Engineer: A lone arginine stands among the leucines and valines of this site on our target, the bacterial ribonuclease VapC. The binder is a nanobody.

Target sequence: MTEYLLDTNIWIGLARGEAGLQKRLQGLRVSQVHCCSVVRGELEFGARKSQRVEANLSGFARLLAPFDSAPFDDGAAARYGVIRAVLEAAGTPIGANDLMIAAVALARDWVVVSRNAREFIRVPGLRVEVW

Starting nanobody: QVQLQESGGGLVQAGDSLRLSCTTSGSDIRRYLFGWFRQAPGEEREFGASISVFGITNYADSVKGRFTISRDNAKNTVYLQMNSLKAEDTAVYYCAADGSIGSIRSGDYAYWGQGTQVTVSS

Predicted complex (target, then binder):
């Protein structure tokens, strides 16, 4: 059964109530859908920069509550090292947070879901979907 | 594992309102899709209402506008508010839950309560 790691922009779209994202997820089990600590950090930062800090923190907390959040653990760190070395040698580096998200997904054999796959597609062996 | 217990059924008159409760235990209700299904004597079980993991509600056409599903996570309880009841609403009402994000099909629900009888007299 395919498991998905949703990038930050997907969670933001879900928080906005985008029907296309809701429809894509409706056929899945809760256990197939994951967040990770890097994504949570980006959502936390975005909420704390906003005009409505408490409202946005509460909204993300409610949205994320059903889903597990994977840490950036030692298994992810090993994948991070491999990916970074390959991408730097190829002259195609990606953003630091995207690299960590990709590493979590590779360590768990998860599909990364994003609105913008341009950087993720550079990661060898990573399965990526744009929703 | 989640366990489900319905309550609030009974005998009412047409036009009355009734609120059913489904108390959950054994797991975090935020992780579950909930539905209310009903079965009249001699009939197949039919979908009434659902509330997805994201809080999106769906209703059968026969109850739309009269029934409202909601959840109270702090009380581990899902409700079915039934207004403007009709004789054809007479049935056993079942609370059901599943680990899917959304569904209206009874075959997709893994966990079921024992049911509560609602009888609407004219």
């Amino acid at each position: 059964m395919t498991e998905y790691l949703l990038d930050t922009n997907i969670w933001i779209g879900l928080a906005r109530g985008e029907a296309g994202l809701q429809k894509r997820l409706q056929g899945l089990r809760v256990s197939q859908v994951h967040c990770c600590s890097v994504v949570r950090g980006e959502l936390e930062f975005g909420a704390r920069k906003s005009q409505r800090v408490e409202a946005n923190l509460s909204g993300f907390a409610r949205l994320l509550a059903p889903f597990d959040s994977a840490p950036f653990d030692d298994g992810a760190a090993a994948r991070y090292g491999v990916i970074r070395a390959v991408l730097e040698a190829a002259g195609t580096p990606i953003g630091a947070n995207d690299l960590m998200i990709a590493a979590v997904a590779l360590a768990r054999d998860w599909v990364v879901v994003s609105r913008n796959a341009r950087e993720f597609i550079r990661v060898p062996g990573l399965r990526v979907e744009v929703w | 594992q989640v366990q489900l217990q319905e309550s609030g059924g009974g005998l009412v008159q047409a036009g009355d309102s009734l609120r059913l409760s489904c108390t959950t235990s054994g797991s975090d209700i935020r992780r579950y899709l909930f539905g209310w299904f009903r079965q009249a004597p001699g009939e197949e079980r039919e979908f009434g209402a659902s509330i997805s993991v994201f809080g999106i509600t769906n209703y059968a056409d026969s109850v739309k506008g009269r029934f409202t599903i909601s959840r109270d996570n702090a009380k581990n309880t899902v409700y079915l508010q039934m207004n403007s009841l009709k004789a054809e609403d007479t049935a056993v009402y079942y609370c059901a839950a599943d680990g899917s994000i959304g569904s209206i099909r009874s075959g997709d629900y893994a966990y079921w309560g024992q049911g509560t009888q609602v009888t609407v007299s004219s």

How do the two meet?

Analyst: Every structure and binding effect we discuss is predicted, not measured. Numbering is sequential along each chain, with no antibody scheme. The nanobody's CDR3 runs along the target from Gln26 to Val30, a stretch that includes that arginine, Arg29. In CDR2, Phe54 rests against the target's Leu25, Leu63 and Phe67, while Arg31 of CDR1 reaches the target's Pro66 and Asp68. This is our working design until a mutant improves on it.

Engineer: True or false: I101L, in CDR3, would cost the nanobody some of its binding.

Analyst: True, binding is predicted to drop, so Ile101 stays. It nestles among the target's Leu25, Gln26, Leu28, Arg29, Val30 and Phe67, with a backbone hydrogen bond to Leu28. Leucine keeps all of this except the Gln26 contact. It is similarly greasy but branches further from the backbone, so shape may be the difference.

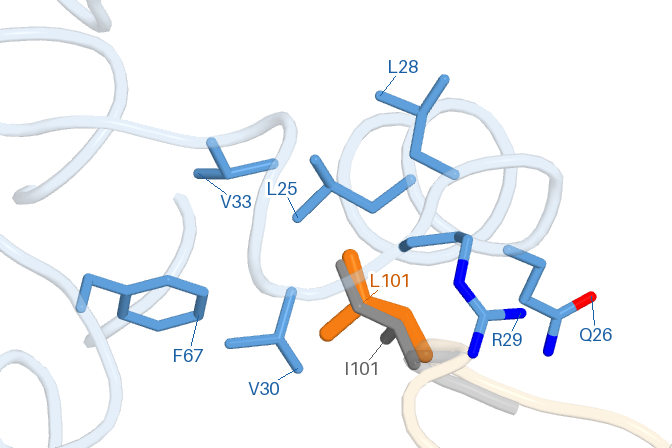
The I101L edit, with the old side chain in gray, the new one in orange, and target residues including Leu25, Gln26 and Phe67 in blue. In every panel, a dashed line is a polar contact in that particular model; the text counts only contacts that most of the models share.

Engineer: With G99I, in the same loop, is binding tightened or loosened?

Analyst: Greatly loosened, by the look of the prediction. The nanobody's Gly99 forms a backbone-to-backbone hydrogen bond with the target's Val30. The mutant cannot be placed reliably on the target, so its contacts are unknown, but such a close approach may leave little room for a side chain. Glycine stays.

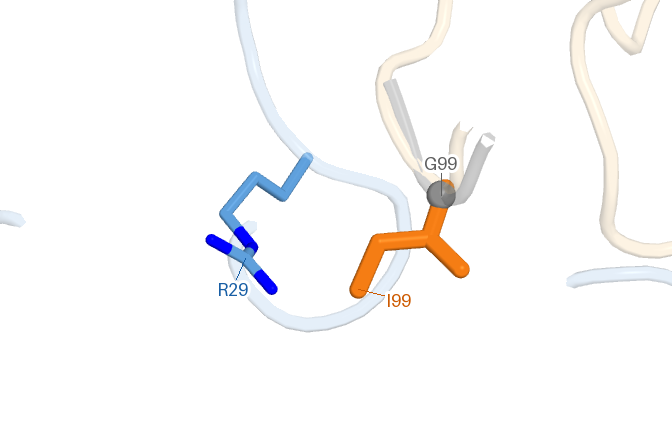
The G99I edit beside the target's Arg29.

Engineer: Should I101W be considered a gain-of-binding mutant?

Analyst: No, predicted binding is about level, and isoleucine stays. Tryptophan keeps the same target partners, reaches Val33 and adds a backbone hydrogen bond to Gly27. The nanobody's Asp98 and Asp108 also gain hydrogen bonds to the target's Arg29. However, its Phe54 leaves target Leu25, and its Gly99 loses the bond to target Val30. The large ring seems to fit through adjustments that cancel out.

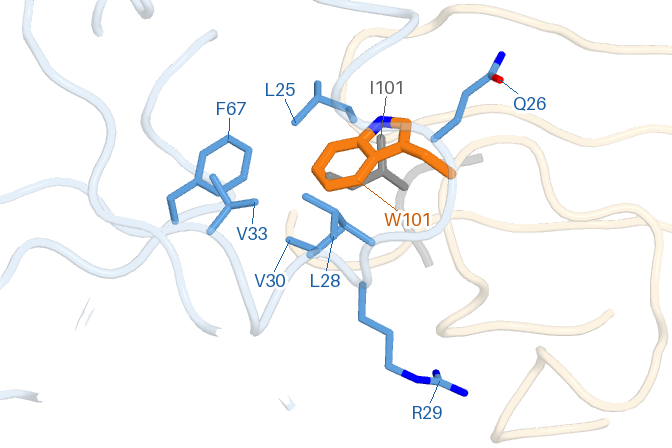
The I101W edit among target residues including Leu25, Val30, Val33 and Phe67.

Engineer: What is the net effect of giving the working design I56V, in CDR2?

Analyst: Essentially none is predicted, so the edit is dropped. The nanobody's Ile56 leans on the target's Gln22, which the shorter valine only grazes. That contact probably contributes little.

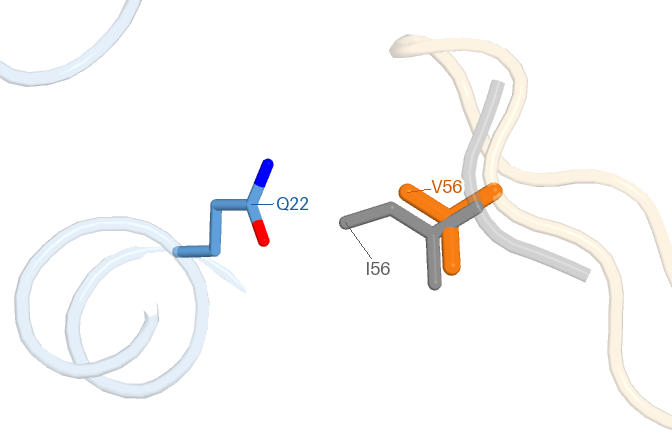
The I56V edit beside the target's Gln22.

Engineer: True or false: S100A and G102N together, both in CDR3, would cost some binding.

Analyst: False; the mutant gains predicted binding and becomes the working design. Ser100 hydrogen-bonds to the target's Arg29, whereas alanine only brushes that loop. Gly102 makes a backbone hydrogen bond with the target's Gln26, whereas asparagine rests against it instead. Losing these bonds doesn't explain a gain, and this mutant alone cannot tell us which edit helps.

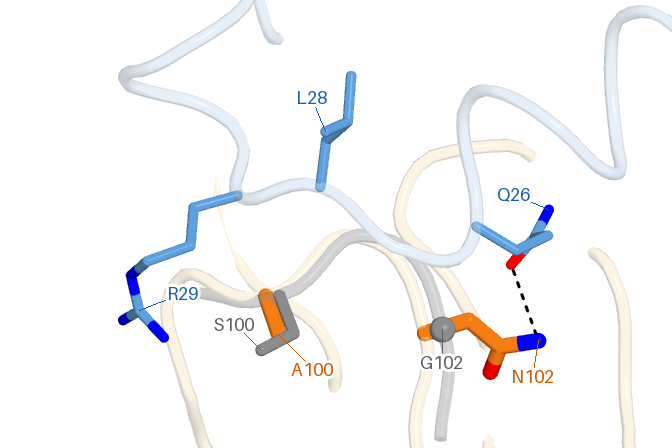
The S100A and G102N edits with the target's Gln26, Leu28 and Arg29.

Engineer: Does G99H tighten or loosen that design's binding?

Analyst: It loosens it sharply in the prediction, so Gly99 remains. Histidine preserves the backbone bond to the target's Val30, although the nanobody's Asn102 comes away from target Gln26. That bond alone is evidently not enough, and a side chain here may disturb how the rest of the loop lies.

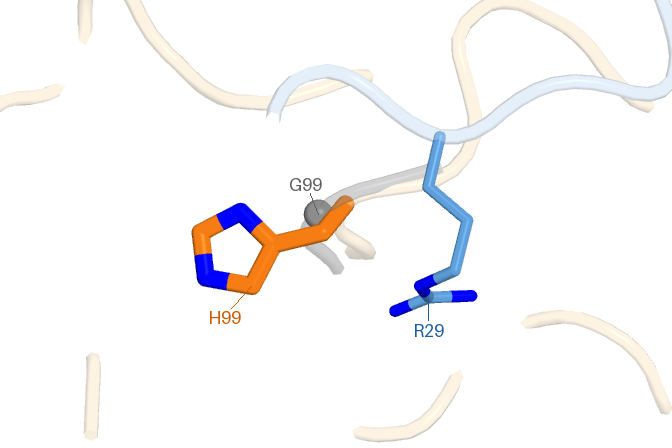
The G99H edit beside the target's Arg29.

Engineer: With Ala100 and Asn102 in place, does I101L count as a gain-of-binding edit?

Analyst: No, it again loses predicted binding and is left out. Leucine keeps isoleucine's contacts and even adds the target's Phe67, which isoleucine misses in this design. Meanwhile the nanobody's Asn102 loses touch with target Gln26. Both leucine mutants thus give up a Gln26 contact, a possible common cause.

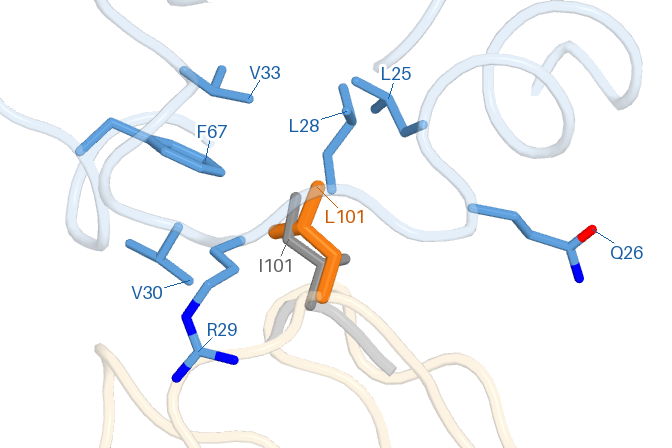
The I101L edit among target residues including Gln26, Leu28 and Phe67.

Engineer: What is the net effect of R105A, further along CDR3?

Analyst: A net gain in predicted binding, and it joins the working design. Neither arginine nor alanine holds a steady contact with the target here. Elsewhere, the nanobody's Arg31 replaces its Val53 against the target's Val30. Removing a long, charged side chain might help the loop settle, but the contacts offer no clear explanation.

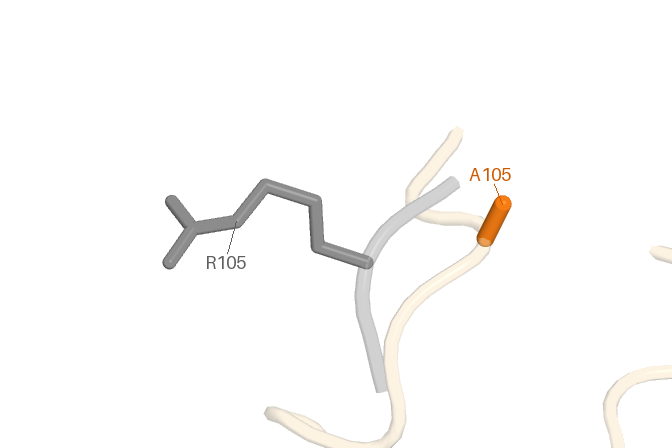
The R105A edit, with no target residue close enough to be drawn.

Engineer: True or false: N102G, which restores the original glycine, would cost some binding.

Analyst: False; computed binding improves, and the edit is kept. Asparagine's packing on the target's Gln26 gives way to the backbone hydrogen bond, and the nanobody's Ile101 regains its own contact with that residue. Glycine's flexibility probably lets the two backbones meet. This also hints that S100A drives the earlier paired gain, though it is never tested alone.

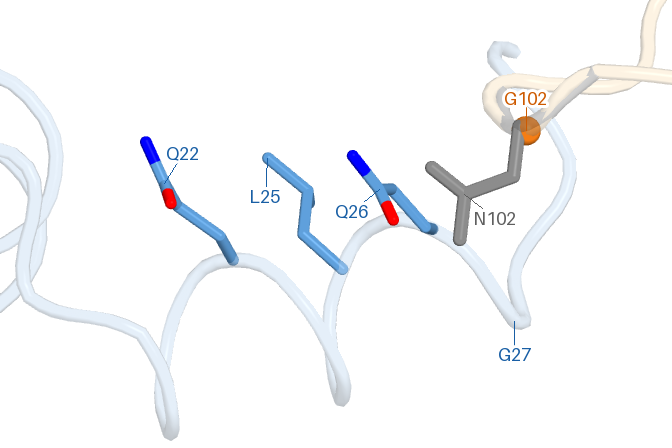
The N102G edit with the target's Gln22, Leu25, Gln26 and Gly27.

Engineer: With D98Y, near the start of CDR3, is binding tightened or loosened?

Analyst: Loosened a great deal, going by the prediction, so Asp98 stays. Its carboxylate forms a salt bridge with the target's Arg29. Tyrosine is bulky and uncharged, and the mutant has no dependable bound structure. The missing charge pair is a likely cause, though size could matter too.

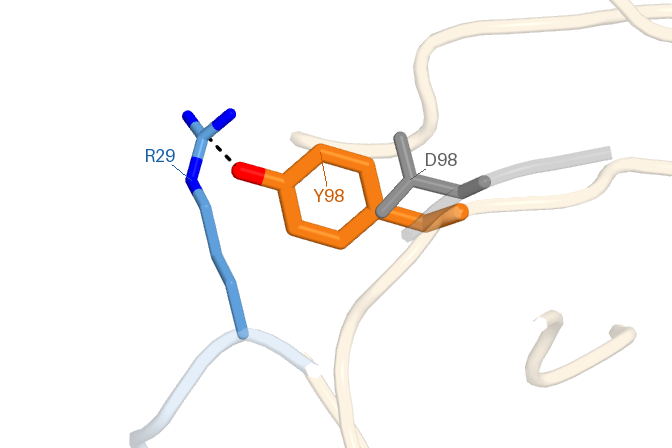
The D98Y edit beside the target's Arg29.

Engineer: Should R31I in CDR1 with V53I in CDR2 be considered a gain-of-binding mutant?

Analyst: No, it loses predicted binding, and neither edit is kept. Ile31 lies against the target's Val30 and Pro66 as arginine does, but cannot donate arginine's hydrogen bond to the Pro66 backbone. Ile53 extends valine's contact with target Pro66 to Val30 and Phe67. The extra packing may fail to repay the lost bond, or may itself crowd the site; the two edits cannot be separated.

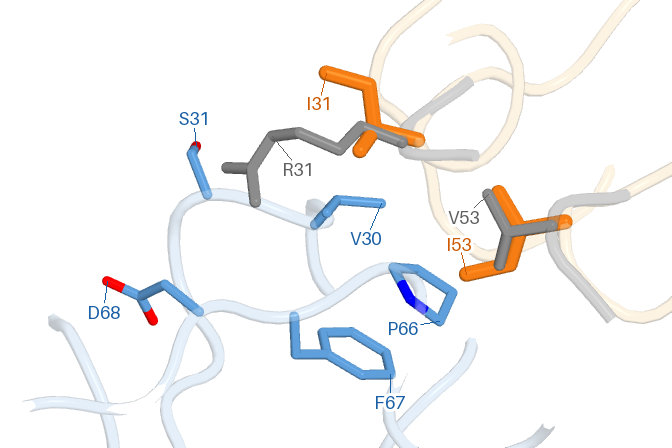
The R31I and V53I edits with target residues including Val30, Pro66 and Phe67.

Engineer: What is the net effect when the working design takes G99K?

Analyst: A large net loss in modelled binding, so glycine is retained. The backbone bond to the target's Val30 survives, but the nanobody's Arg31 slips off that residue and its Ile101 off target Gln26. Greasy, aromatic and charged replacements all fare badly at position 99, which points to space or backbone shape as the constraint.

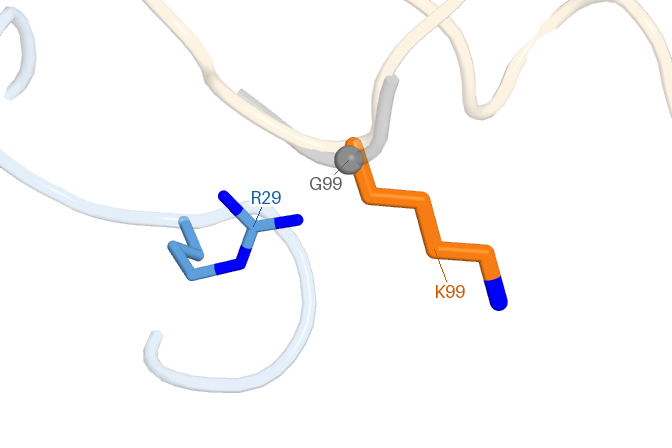
The G99K edit beside the target's Arg29.

Engineer: True or false: A100L with S103T, both in CDR3, would cost some binding.

Analyst: False; predicted binding is retained but no better, so the working design stands. Where Ala100 only skims the target's Leu28 and Arg29, leucine settles against its Gly27, and the nanobody's Ile101 also reaches target Val33. Neither serine nor threonine at 103 engages the target steadily. These two positions appear to have some latitude.

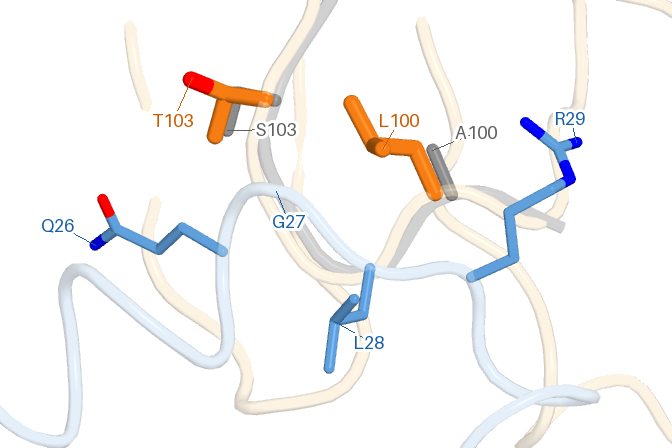
The A100L and S103T edits with the target's Gln26, Gly27, Leu28 and Arg29.

Engineer: And with A100L paired with G102S, is binding tightened or loosened?

Analyst: Much loosened, as modelled, and both edits are dropped. Leu100 makes only glancing contact this time. Ser102 touches the target's Gln26 but lacks glycine's backbone bond to it, and the nanobody's Ile101 trades target Gln26 for Val33. Since Leu100 is tolerated alongside Thr103, and asparagine at 102 also lacks that bond, suspicion falls on the serine, though it is not isolated here.

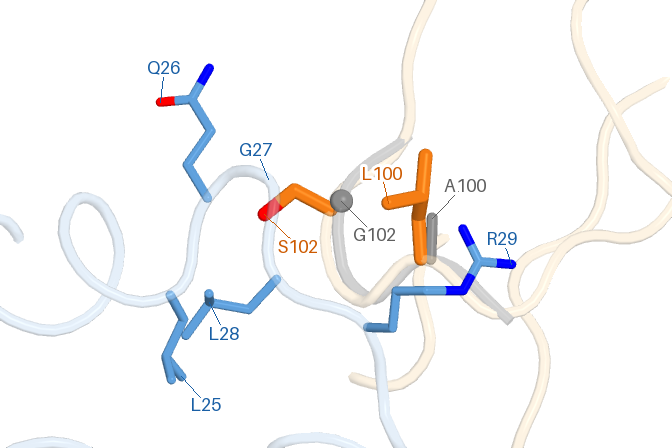
The A100L and G102S edits with target residues Leu25 through Arg29.

Engineer: Is R31W with I101M a gain-of-binding mutant?

Analyst: No, predicted binding falls steeply, and the working design is unchanged. No trustworthy arrangement of the complex emerges, so the new contacts are unknown. Tryptophan may forfeit Arg31's hydrogen bond to the target's Pro66, and flexible methionine may fill Ile101's hydrophobic niche less well. Either or both could be responsible.

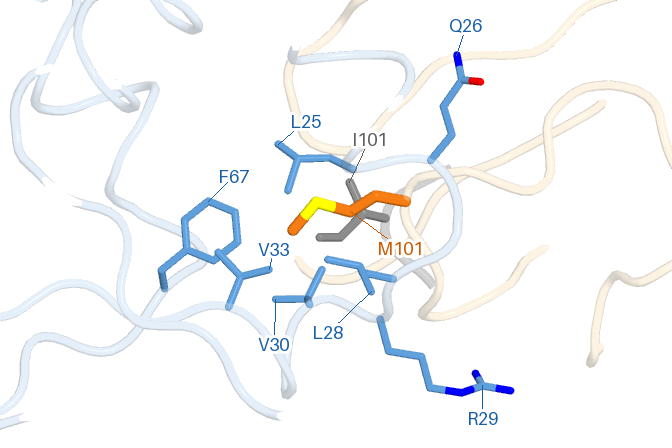
The I101M edit among target residues including Leu25, Leu28, Val30 and Phe67.

Engineer: Which design comes out best overall?

Analyst: The one carrying S100A and R105A, with glycine back at 102. Its predicted binding is far better than the starting nanobody's, and its interface is modelled with confidence.

Final nanobody: QVQLQESGGGLVQAGDSLRLSCTTSGSDIRRYLFGWFRQAPGEEREFGASISVFGITNYADSVKGRFTISRDNAKNTVYLQMNSLKAEDTAVYYCAADGAIGSIASGDYAYWGQGTQVTVSS

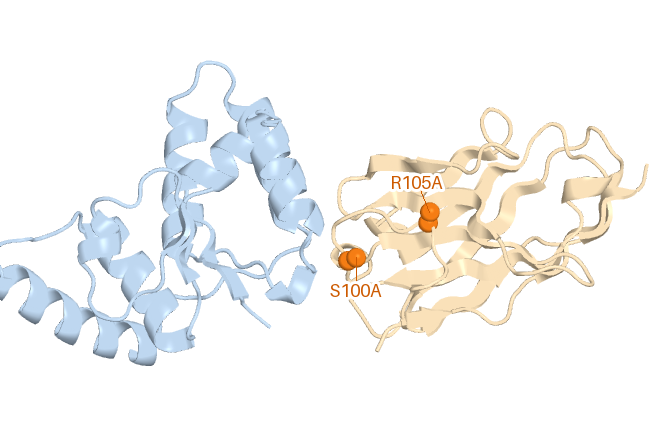
The whole final complex, with the target in pale blue, the nanobody in pale orange, and the S100A and R105A side chains as orange spheres.

Engineer: So what does this target want from a binder?

Analyst: The predictions favor a CDR3 that pairs backbone to backbone with the target: Gly99 with target Val30, Ile101 with target Leu28, and Gly102 with target Gln26. Both glycines are best left without side chains. Position 101 needs a well-fitting hydrophobic group, with isoleucine ahead of leucine and tryptophan about level. Asp98 supplies a small acidic partner for the target's Arg29.

Around that core, the favored design has Arg31 hydrogen-bonding to the target's Pro66 backbone, with compact Val53 against the same proline. Its Phe54, never edited here, covers the target's Leu25, Leu63 and Phe67. Alanine suits nanobody positions 100 and 105, where direct contact is slight or absent. The predictions argue against replacing either glycine, putting a bulky neutral residue at 98, or trading hydrogen bonds at the Pro66 patch for more hydrophobic bulk.